Interface variants of a minibinder against a Streptomyces DUF4326 protein

The target was a DUF4326 domain-containing protein from Streptomyces.

Target sequence: MVSPARIQRRRSRGWRAPRHSTYVGRPTRFGNPFHVVPAASQRGGPLDMWAVTYQGHTLGRWDNKTAARAEATDRYARWIREPEQADALRLFRALLHGRDLTCWCPLPANGQPDHCHAAVLLKLANQETTP

Starting binder sequence: GRLKRLVKRIKEEFWRFFEEMEKLLAKAKKESAKKYKKLHPIWEVADTAFSEAISRGDFLAENGATPASIDKLEKAAFGALEQADKDVEAVLAQ

Here is the predicted structure of the unmutated complex.
């Protein structure tokens, strides 16, 4: 039996989502509300940093995209487990169980963490739960 | 229909931009760290706009589109691409 996987959705010509996969990026209801966006270290300067934002508010800035993506993923993991999200999480687990999940985020190098909210959802949707 | 044709146009126009940018970034990476640092974020902004446009197009196809929602998608996608083209031109003019 093949375990569900995180798949990178590609920009390339001819790419098609696998038949039994679900896209979990924005603007779907599964999307990560913590955005990673280019940012400047100085007002008016070049976009040489990466910000994580939530509802229009900047939560911090990093000098590399991987670090910003890691932060956005960690924040998603905590956010989706908050009591306010309990109904949504139950629904997401039911809808995503057993499915490959696609997102635009690049896949990690072998052995490295997958800094994508889809990896969080993949784990949550396919872990056993007790009554 | 109209939405399918729009998404196809978005793909084609953004692919043209990405092909051009790939060449510019490769040249800048070899020749000018300063120019590379100015160009690369423009590529990142365009990549984000493309991803959002394609994802929105798919969402509308699955959930129903209205003329207004198609107009909004068109304006957002090509507005972002036009701005990216202007930003590249500004860097190259320096």
């Amino acid at each position: 039996m093949v375990s569900p996987a995180r798949i990178q959705r590609r920009r390339s010509r001819g790419w098609r989502a696998p038949r039994h996969s679900t896209y979990v990026g924005r603007p779907t209801r599964f999307g990560n509300p913590f955005h990673v966006v280019p940012a400047a270290s100085q007002r008016g300067g070049p976009l040489d940093m990466w910000a994580v934002t939530y509802q229009g508010h900047t939560l911090g800035r990093w000098d590399n995209k991987t670090a910003a993506r890691a932060e956005a993923t960690d924040r998603y993991a905590r956010w989706i487990r908050e009591p306010e999200q309990a109904d949504a999480l139950r629904l997401f687990r039911a809808l995503l169980h057993g499915r490959d999940l696609t997102c635009w985020c690049p896949l990690p190098a072998n052995g490295q963490p997958d800094h994508c909210h889809a990896a969080v959802l993949l784990k949550l949707a396919n872990q056993e739960t007790t009554p | 229909g109209r939405l399918k044709r729009l998404v196809k146009r978005i793909k084609e126009e953004f692919w043209r931009f990405f092909e051009e940018m790939e060449k510019l970034l490769a040249k800048a990476k070899k020749e000018s760290a300063k120019k590379y640092k100015k160009l690369h974020p423009i590529w990142e902004v365009a990549d984000t706009a493309f991803s959002e446009a394609i994802s929105r197009g798919d969402f509308l196809a699955e959930n129903g589109a209205t003329p207004a929602s198609i107009d909004k998608l068109e304006k957002a996608a090509f507005g972002a691409l036009e701005q990216a083209d202007k930003d590249v031109e500004a860097v190259l003019a320096q």

All structures and binding effects described here came from computation rather than measurement.

Step 1 combined Glu44Phe, Phe50Trp and Ser55Tyr in binder helix 2. Glu44 had rested on target Trp50 and paired with target Lys65, Phe50 had lain against target Arg11, and Ser55 had hydrogen-bonded to target Tyr23 and Trp104. After these swaps, the binder was predicted to bind far more loosely, and the starting design remained the incumbent, the best so far. No reliable pose emerged. Added bulk or lost polar bonds could have been responsible, but the effects were not separable.

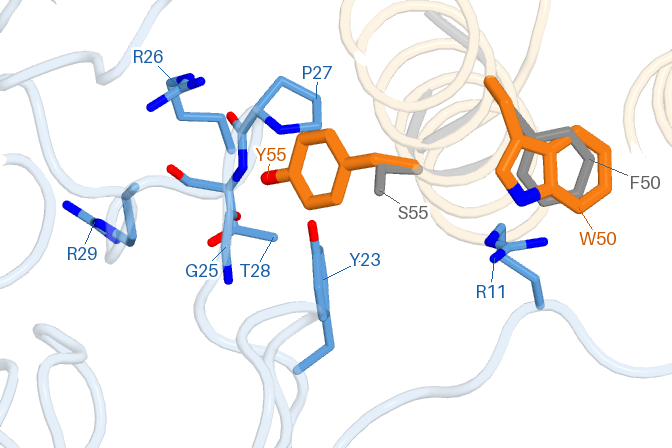
Ser55Tyr and Phe50Trp laid onto the incumbent's pose near target Arg11, Tyr23 and Pro27, with old side chains gray, new ones orange and target residues blue. Each close-up shows one of several predicted models, with close polar atoms joined by dashes; the discussion ignores those that don't recur across predictions.

Step 2 made Arg56Met in helix 2, where the arginine had touched target Pro27. Under this swap, predicted affinity held about steady, and the incumbent was kept. Methionine still touched the proline, while nearby binder residues adjusted their contacts with target Arg11. The proline contact probably depended on the side chain's hydrocarbon portion more than its charge.

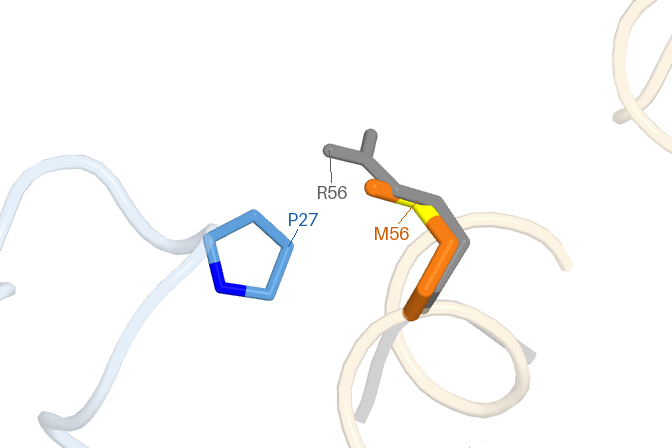
Arg56Met beside target Pro27.

Step 3 tested Glu44Phe alone, replacing the glutamate that met target Trp50 and Lys65. For this swap, the prediction was much looser binding than the incumbent's. The binder could not be placed with confidence. A ring could in principle pack against tryptophan, but it offered no charge for the lysine and may have fitted poorly.

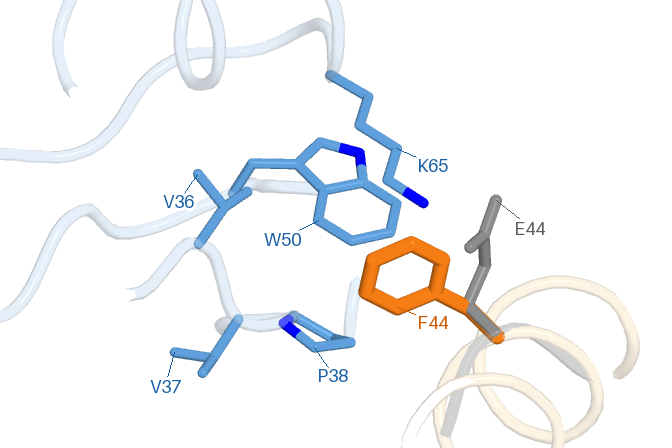
Glu44Phe overlaid on the incumbent's pose near target Pro38, Trp50 and Lys65.

Step 4 joined Trp15Glu and Phe18Asp in helix 1 with Trp43Thr in helix 2. Trp15 had hydrogen-bonded to the backbone of target Arg11 and lain against target Arg13; Phe18 had packed against that same Arg11, which Trp43 only grazed. After the swaps, the binder was expected to bind far more loosely, and they were dropped. No dependable pose was found, suggesting that acidic groups could not simply substitute for aromatic packing near these arginines.

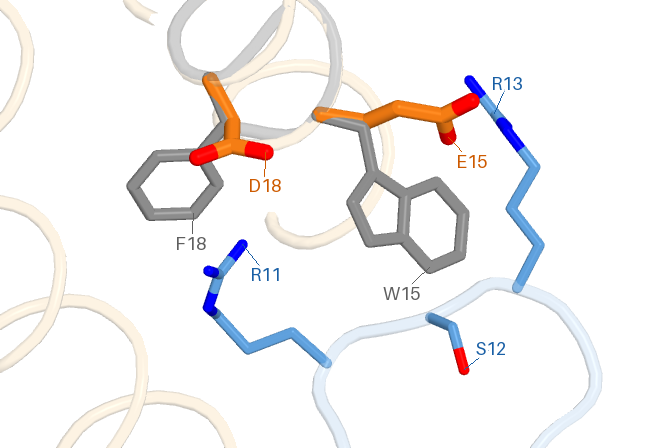
Trp15Glu and Phe18Asp overlaid on the incumbent's pose beside target Arg11, Ser12 and Arg13.

Step 5 made Trp15Asp alone, removing the indole that engaged the target's Arg11 backbone and Arg13. Under this swap, computed affinity fell sharply. The complex again lacked a credible arrangement. Aspartate has neither the broad ring face nor the hydrogen-bond donor of tryptophan, a likely shortcoming that glutamate shared in the preceding step.

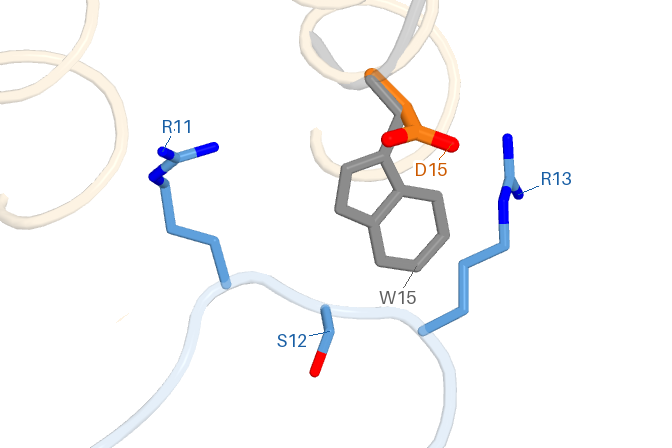
Trp15Asp placed on the incumbent's pose near target Arg11, Ser12 and Arg13.

Step 6 introduced Ile54Glu in helix 2, where isoleucine had packed against target Trp104. With glutamate there, modelled binding was far weaker than the incumbent's. No convincing pose resulted, plausibly because a charged group was costly to bury against the indole in place of a hydrophobic one.

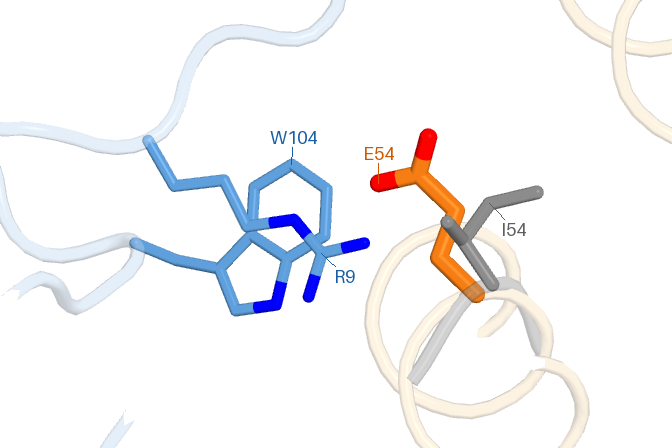
Ile54Glu superimposed on the incumbent's pose beside target Arg9 and Trp104.

Step 7 made Ser55Glu, replacing the small helix 2 residue bonded to target Tyr23 and Trp104. After this swap, the binder was predicted to hold the target much more loosely. Its position was uncertain. The site may have had room for only a short side chain, a reading also consistent with the tyrosine in step 1.

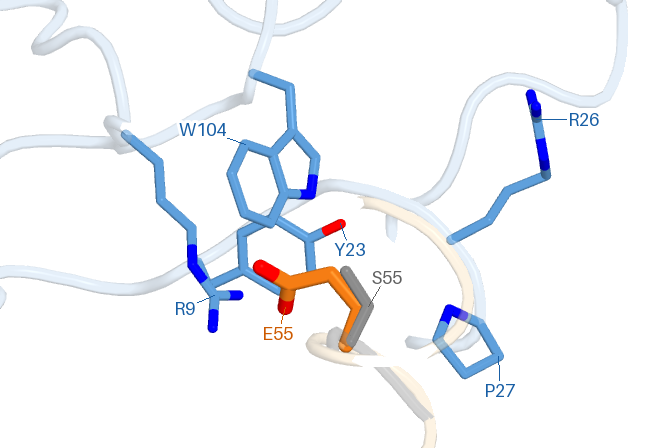
Ser55Glu laid onto the incumbent's pose among target Tyr23, Arg26, Pro27 and Trp104.

Step 8 tried Asp58Tyr, farther along helix 2, where aspartate had formed a salt bridge with target Arg9. Under this swap, predicted affinity dropped steeply, leaving the starting design as the incumbent. No trustworthy pose was obtained. Neutral, bulky tyrosine probably could not replace the charge pairing.

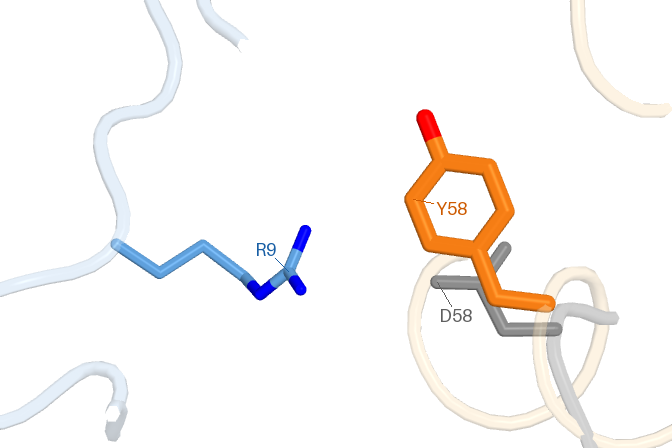
Asp58Tyr near target Arg9.

Step 9 combined Glu19Asp in helix 1 with Thr48Asp and Ser51His in helix 2. Glu19 had paired with target Arg13, Thr48 had lacked a steady partner, and Ser51 had touched target Trp104. For this combination, the prediction was far tighter binding, and it became the incumbent. Asp19 kept the salt bridge, binder Asp48 gained one with target Lys65, and His51 lay against target Trp104. The added charge pair and ring packing were both plausible contributors, although this step isolated neither.

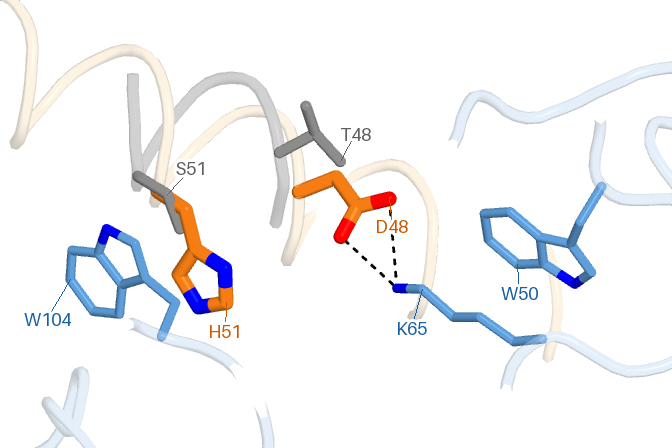
Thr48Asp and Ser51His with target Trp50, Lys65 and Trp104.

Step 10 made Phe50Trp in helix 2, where the incumbent's phenylalanine touched target Arg11 and Trp104. After this swap, the binder was expected to bind more loosely, so phenylalanine stayed. Tryptophan reached the same partners, and the contacts did not explain the decline.

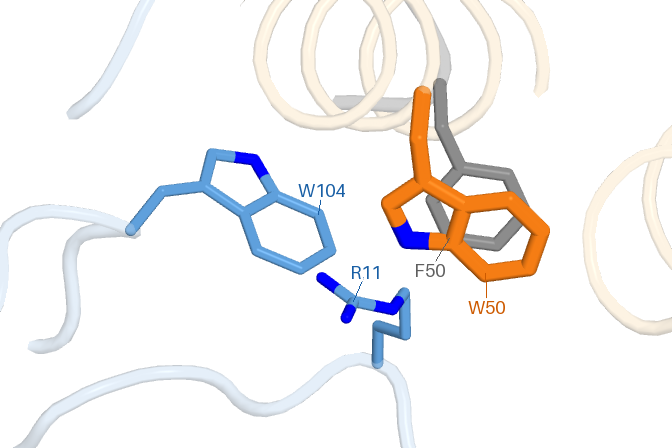
Phe50Trp beside target Arg11 and Trp104.

Step 11 tested Asp19Ser, removing the helix 1 carboxylate paired with target Arg13. Under this swap, computed affinity went down, and aspartate was retained. Serine made no lasting target contact. Since both glutamate and aspartate had formed the bridge, negative charge appeared to be the useful feature here.

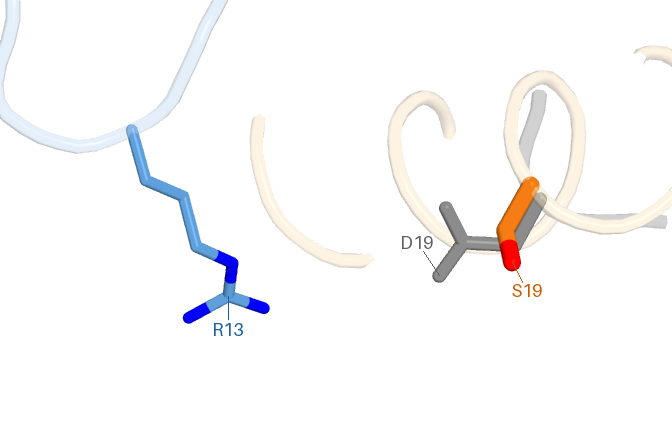
Asp19Ser near target Arg13.

Step 12 introduced Trp43Asp in helix 2, where tryptophan had only brushed target Arg11. With aspartate there, modelled binding was tighter, and the swap was carried forward. Asp43 formed a salt bridge with that arginine, which probably suited it better than a marginal ring contact. Binder Val45 and Asp48 gained packing against target Leu47 and Trp50, respectively, although salt bridges from binder Glu22 to target Arg11 and from binder Glu44 to target Lys65 were lost.

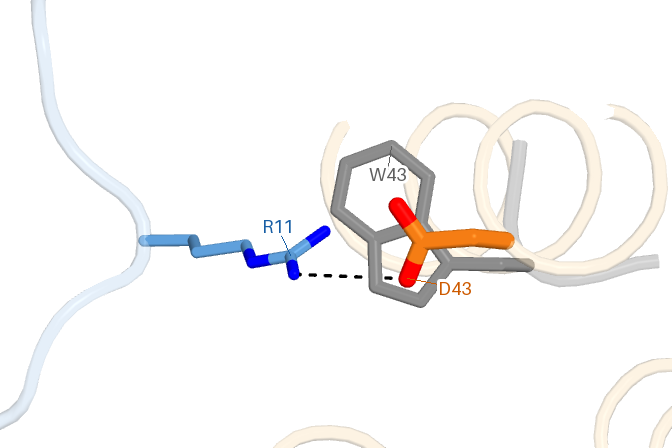
Trp43Asp beside target Arg11.

Step 13 made Asp47Leu, one helical turn along, at another aspartate paired with target Arg11. After this swap, the binder was predicted to bind far more loosely than the incumbent. No reliable complex emerged. Leucine could not balance the arginine's charge, and binder Asp43 apparently did not compensate.

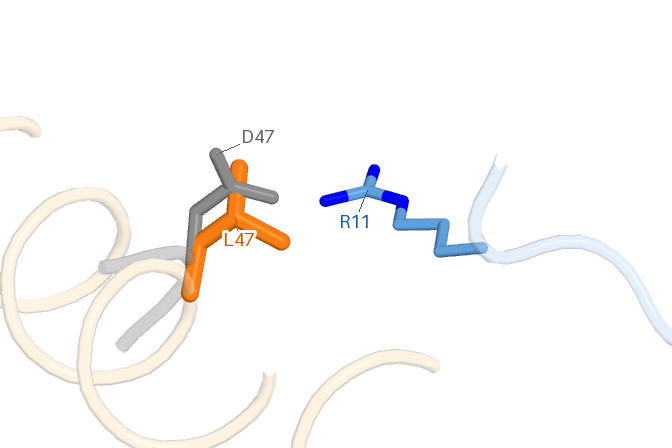
Asp47Leu near target Arg11.

Step 14 tried Pro41Phe, early in helix 2, where proline had made only glancing contact with target Leu47. Under this swap, predicted affinity rose, and the variant became the incumbent. The ring packed against target Pro38, Leu47, Asp48, Met49 and Trp50, probably covering a largely nonpolar patch that proline had left open. Binder Glu44 gained a hydrogen bond to target Trp50 and contact with target Lys65, while the packing acquired by binder Val45 and Asp48 in step 12 disappeared.

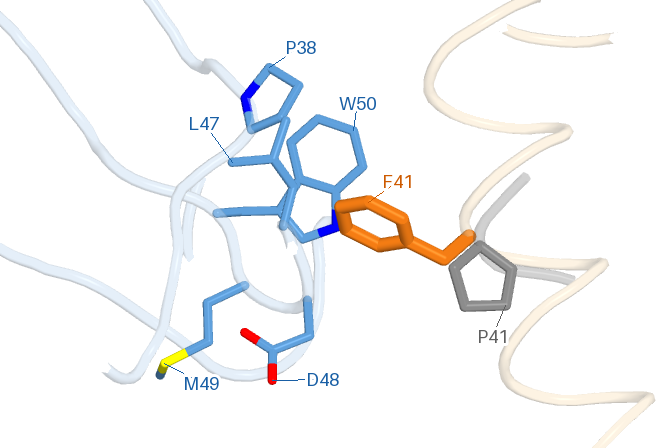
Pro41Phe among target Pro38, Leu47, Asp48, Met49 and Trp50.

Step 15 made His51Leu, replacing the helix 2 ring that rested on target Trp104. For this swap, the prediction was much looser binding, and histidine stayed. Leucine still touched the tryptophan, but binder Phe50 no longer did. Histidine's flat, polar ring may have organized this packing better than leucine or the original serine.

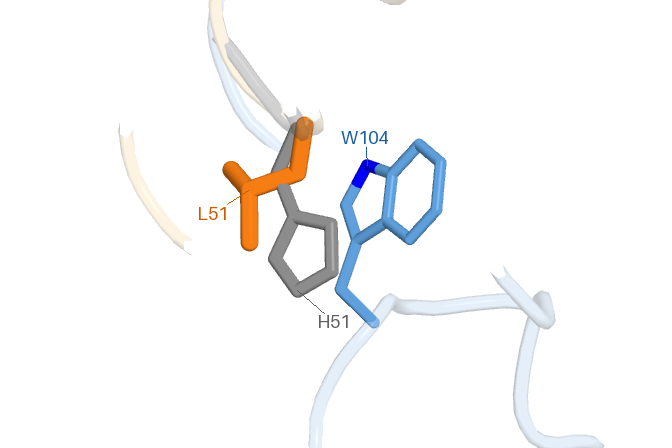
His51Leu beside target Trp104.

Step 16 combined Phe41Ile, Phe50Trp and His51Trp in helix 2. Phe41 had covered the patch around target Leu47, Phe50 had touched target Arg11 and Trp104, and His51 had shared that tryptophan. After these swaps, the binder was expected to bind far more loosely, and none was kept. Ile41 reached only target Asp48, and binder Trp50 retained only target Arg11. Trp51 spread across target Arg9, Arg10, Arg11 and Trp104, while binder Ile54 lost its packing and Ser55 its hydrogen bond with that tryptophan. Underfilling one site and crowding the other offered a possible explanation.

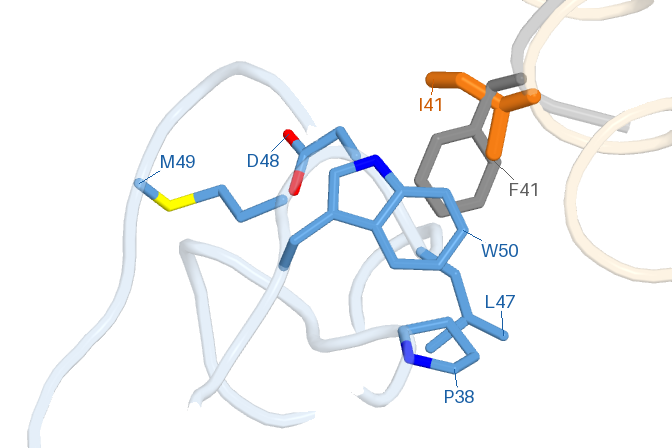
Phe41Ile with target Pro38, Leu47, Asp48, Met49 and Trp50.

Step 17 joined Phe41Trp, Asp43Phe and Asp58Thr, altering the ring on the target's Leu47 patch and the aspartates paired with target Arg11 and Arg9. Under these swaps, computed affinity fell far below the incumbent's. Trp41 preserved the packing and added a hydrogen bond to the backbone of target Leu47, but Phe43 merely rested on target Arg11, and Thr58 scarcely reached target Arg9. The lost salt bridges seemed the likelier cause, even though binder Glu44 regained its bridge to target Lys65.

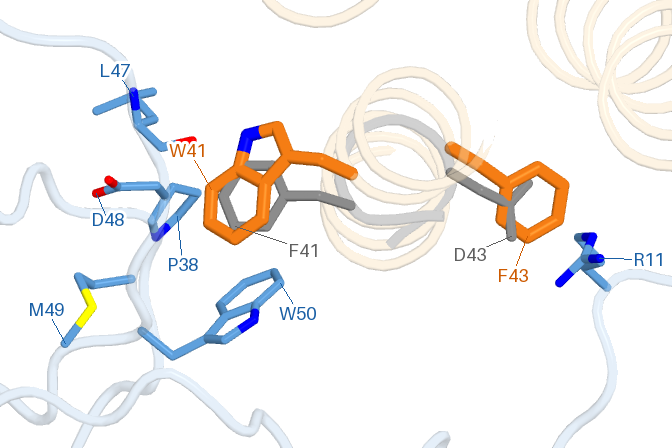
Phe41Trp and Asp43Phe near target Arg11, Pro38, Leu47 and Trp50.

Step 18 combined Phe41Arg, Asp47Leu and Asp48Glu, at binder positions that had engaged the target's Leu47 patch, Arg11 and Lys65, respectively. With this set, modelled binding was far weaker, and the incumbent stood. Arg41 hydrogen-bonded to the backbone of target Leu47 and Met49 and kept part of the packing, while Glu48 maintained the lysine bridge and touched target Trp50. Binder Leu47 lay against target Arg11, which lost its bridges to binder positions 43 and 47. As in step 13, poorer charge pairing was a likely cause, though the other swaps may have contributed.

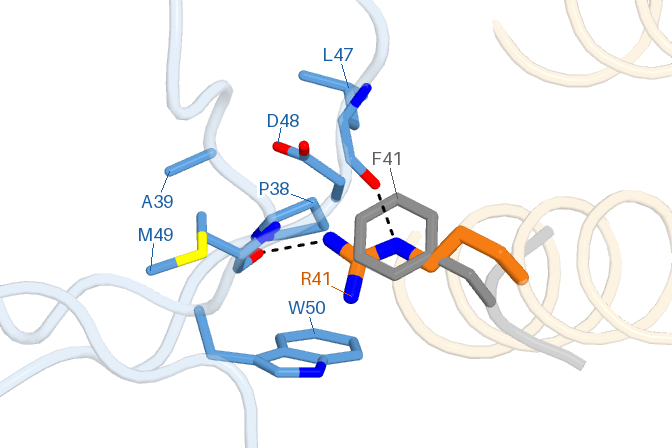
Phe41Arg among target Pro38, Leu47, Asp48, Met49 and Trp50.

The best design overall carried Glu19Asp, Pro41Phe, Trp43Asp, Thr48Asp and Ser51His. It had a confidently modelled interface and was predicted to bind far more tightly than the starting design.

Final binder sequence: GRLKRLVKRIKEEFWRFFDEMEKLLAKAKKESAKKYKKLHFIDEVADDAFHEAISRGDFLAENGATPASIDKLEKAAFGALEQADKDVEAVLAQ

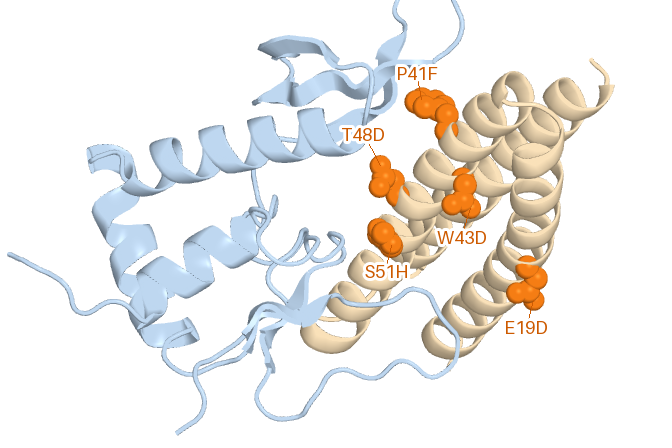
The whole final complex, with the target pale blue, the binder pale orange and side chains that differ from the start shown as orange spheres.

Taken together, the predictions favored a binder that met the target's basic residues with carboxylates: Asp19 for target Arg13, Asp43 and Asp47 for target Arg11, Asp58 for target Arg9, and Glu44 and Asp48 near target Lys65. They also favored rings of suitable size, with Trp15 on the target's Arg11 to Arg13 loop, Phe41 on the patch around target Leu47, and Phe50 and His51 against target Trp104. Hydrophobic Ile54 and small, hydrogen-bonding Ser55 completed the binder's fit around that tryptophan.

The predictions argued against removing the binder's charge at positions 19, 44, 47 or 58, placing acids at 15, 54 or 55, enlarging Phe50 to tryptophan, or exchanging His51 for leucine. Negative charge appeared to suit this arginine-rich surface where it replaced a weak or absent contact, provided that the established packing and hydrogen bonds were preserved.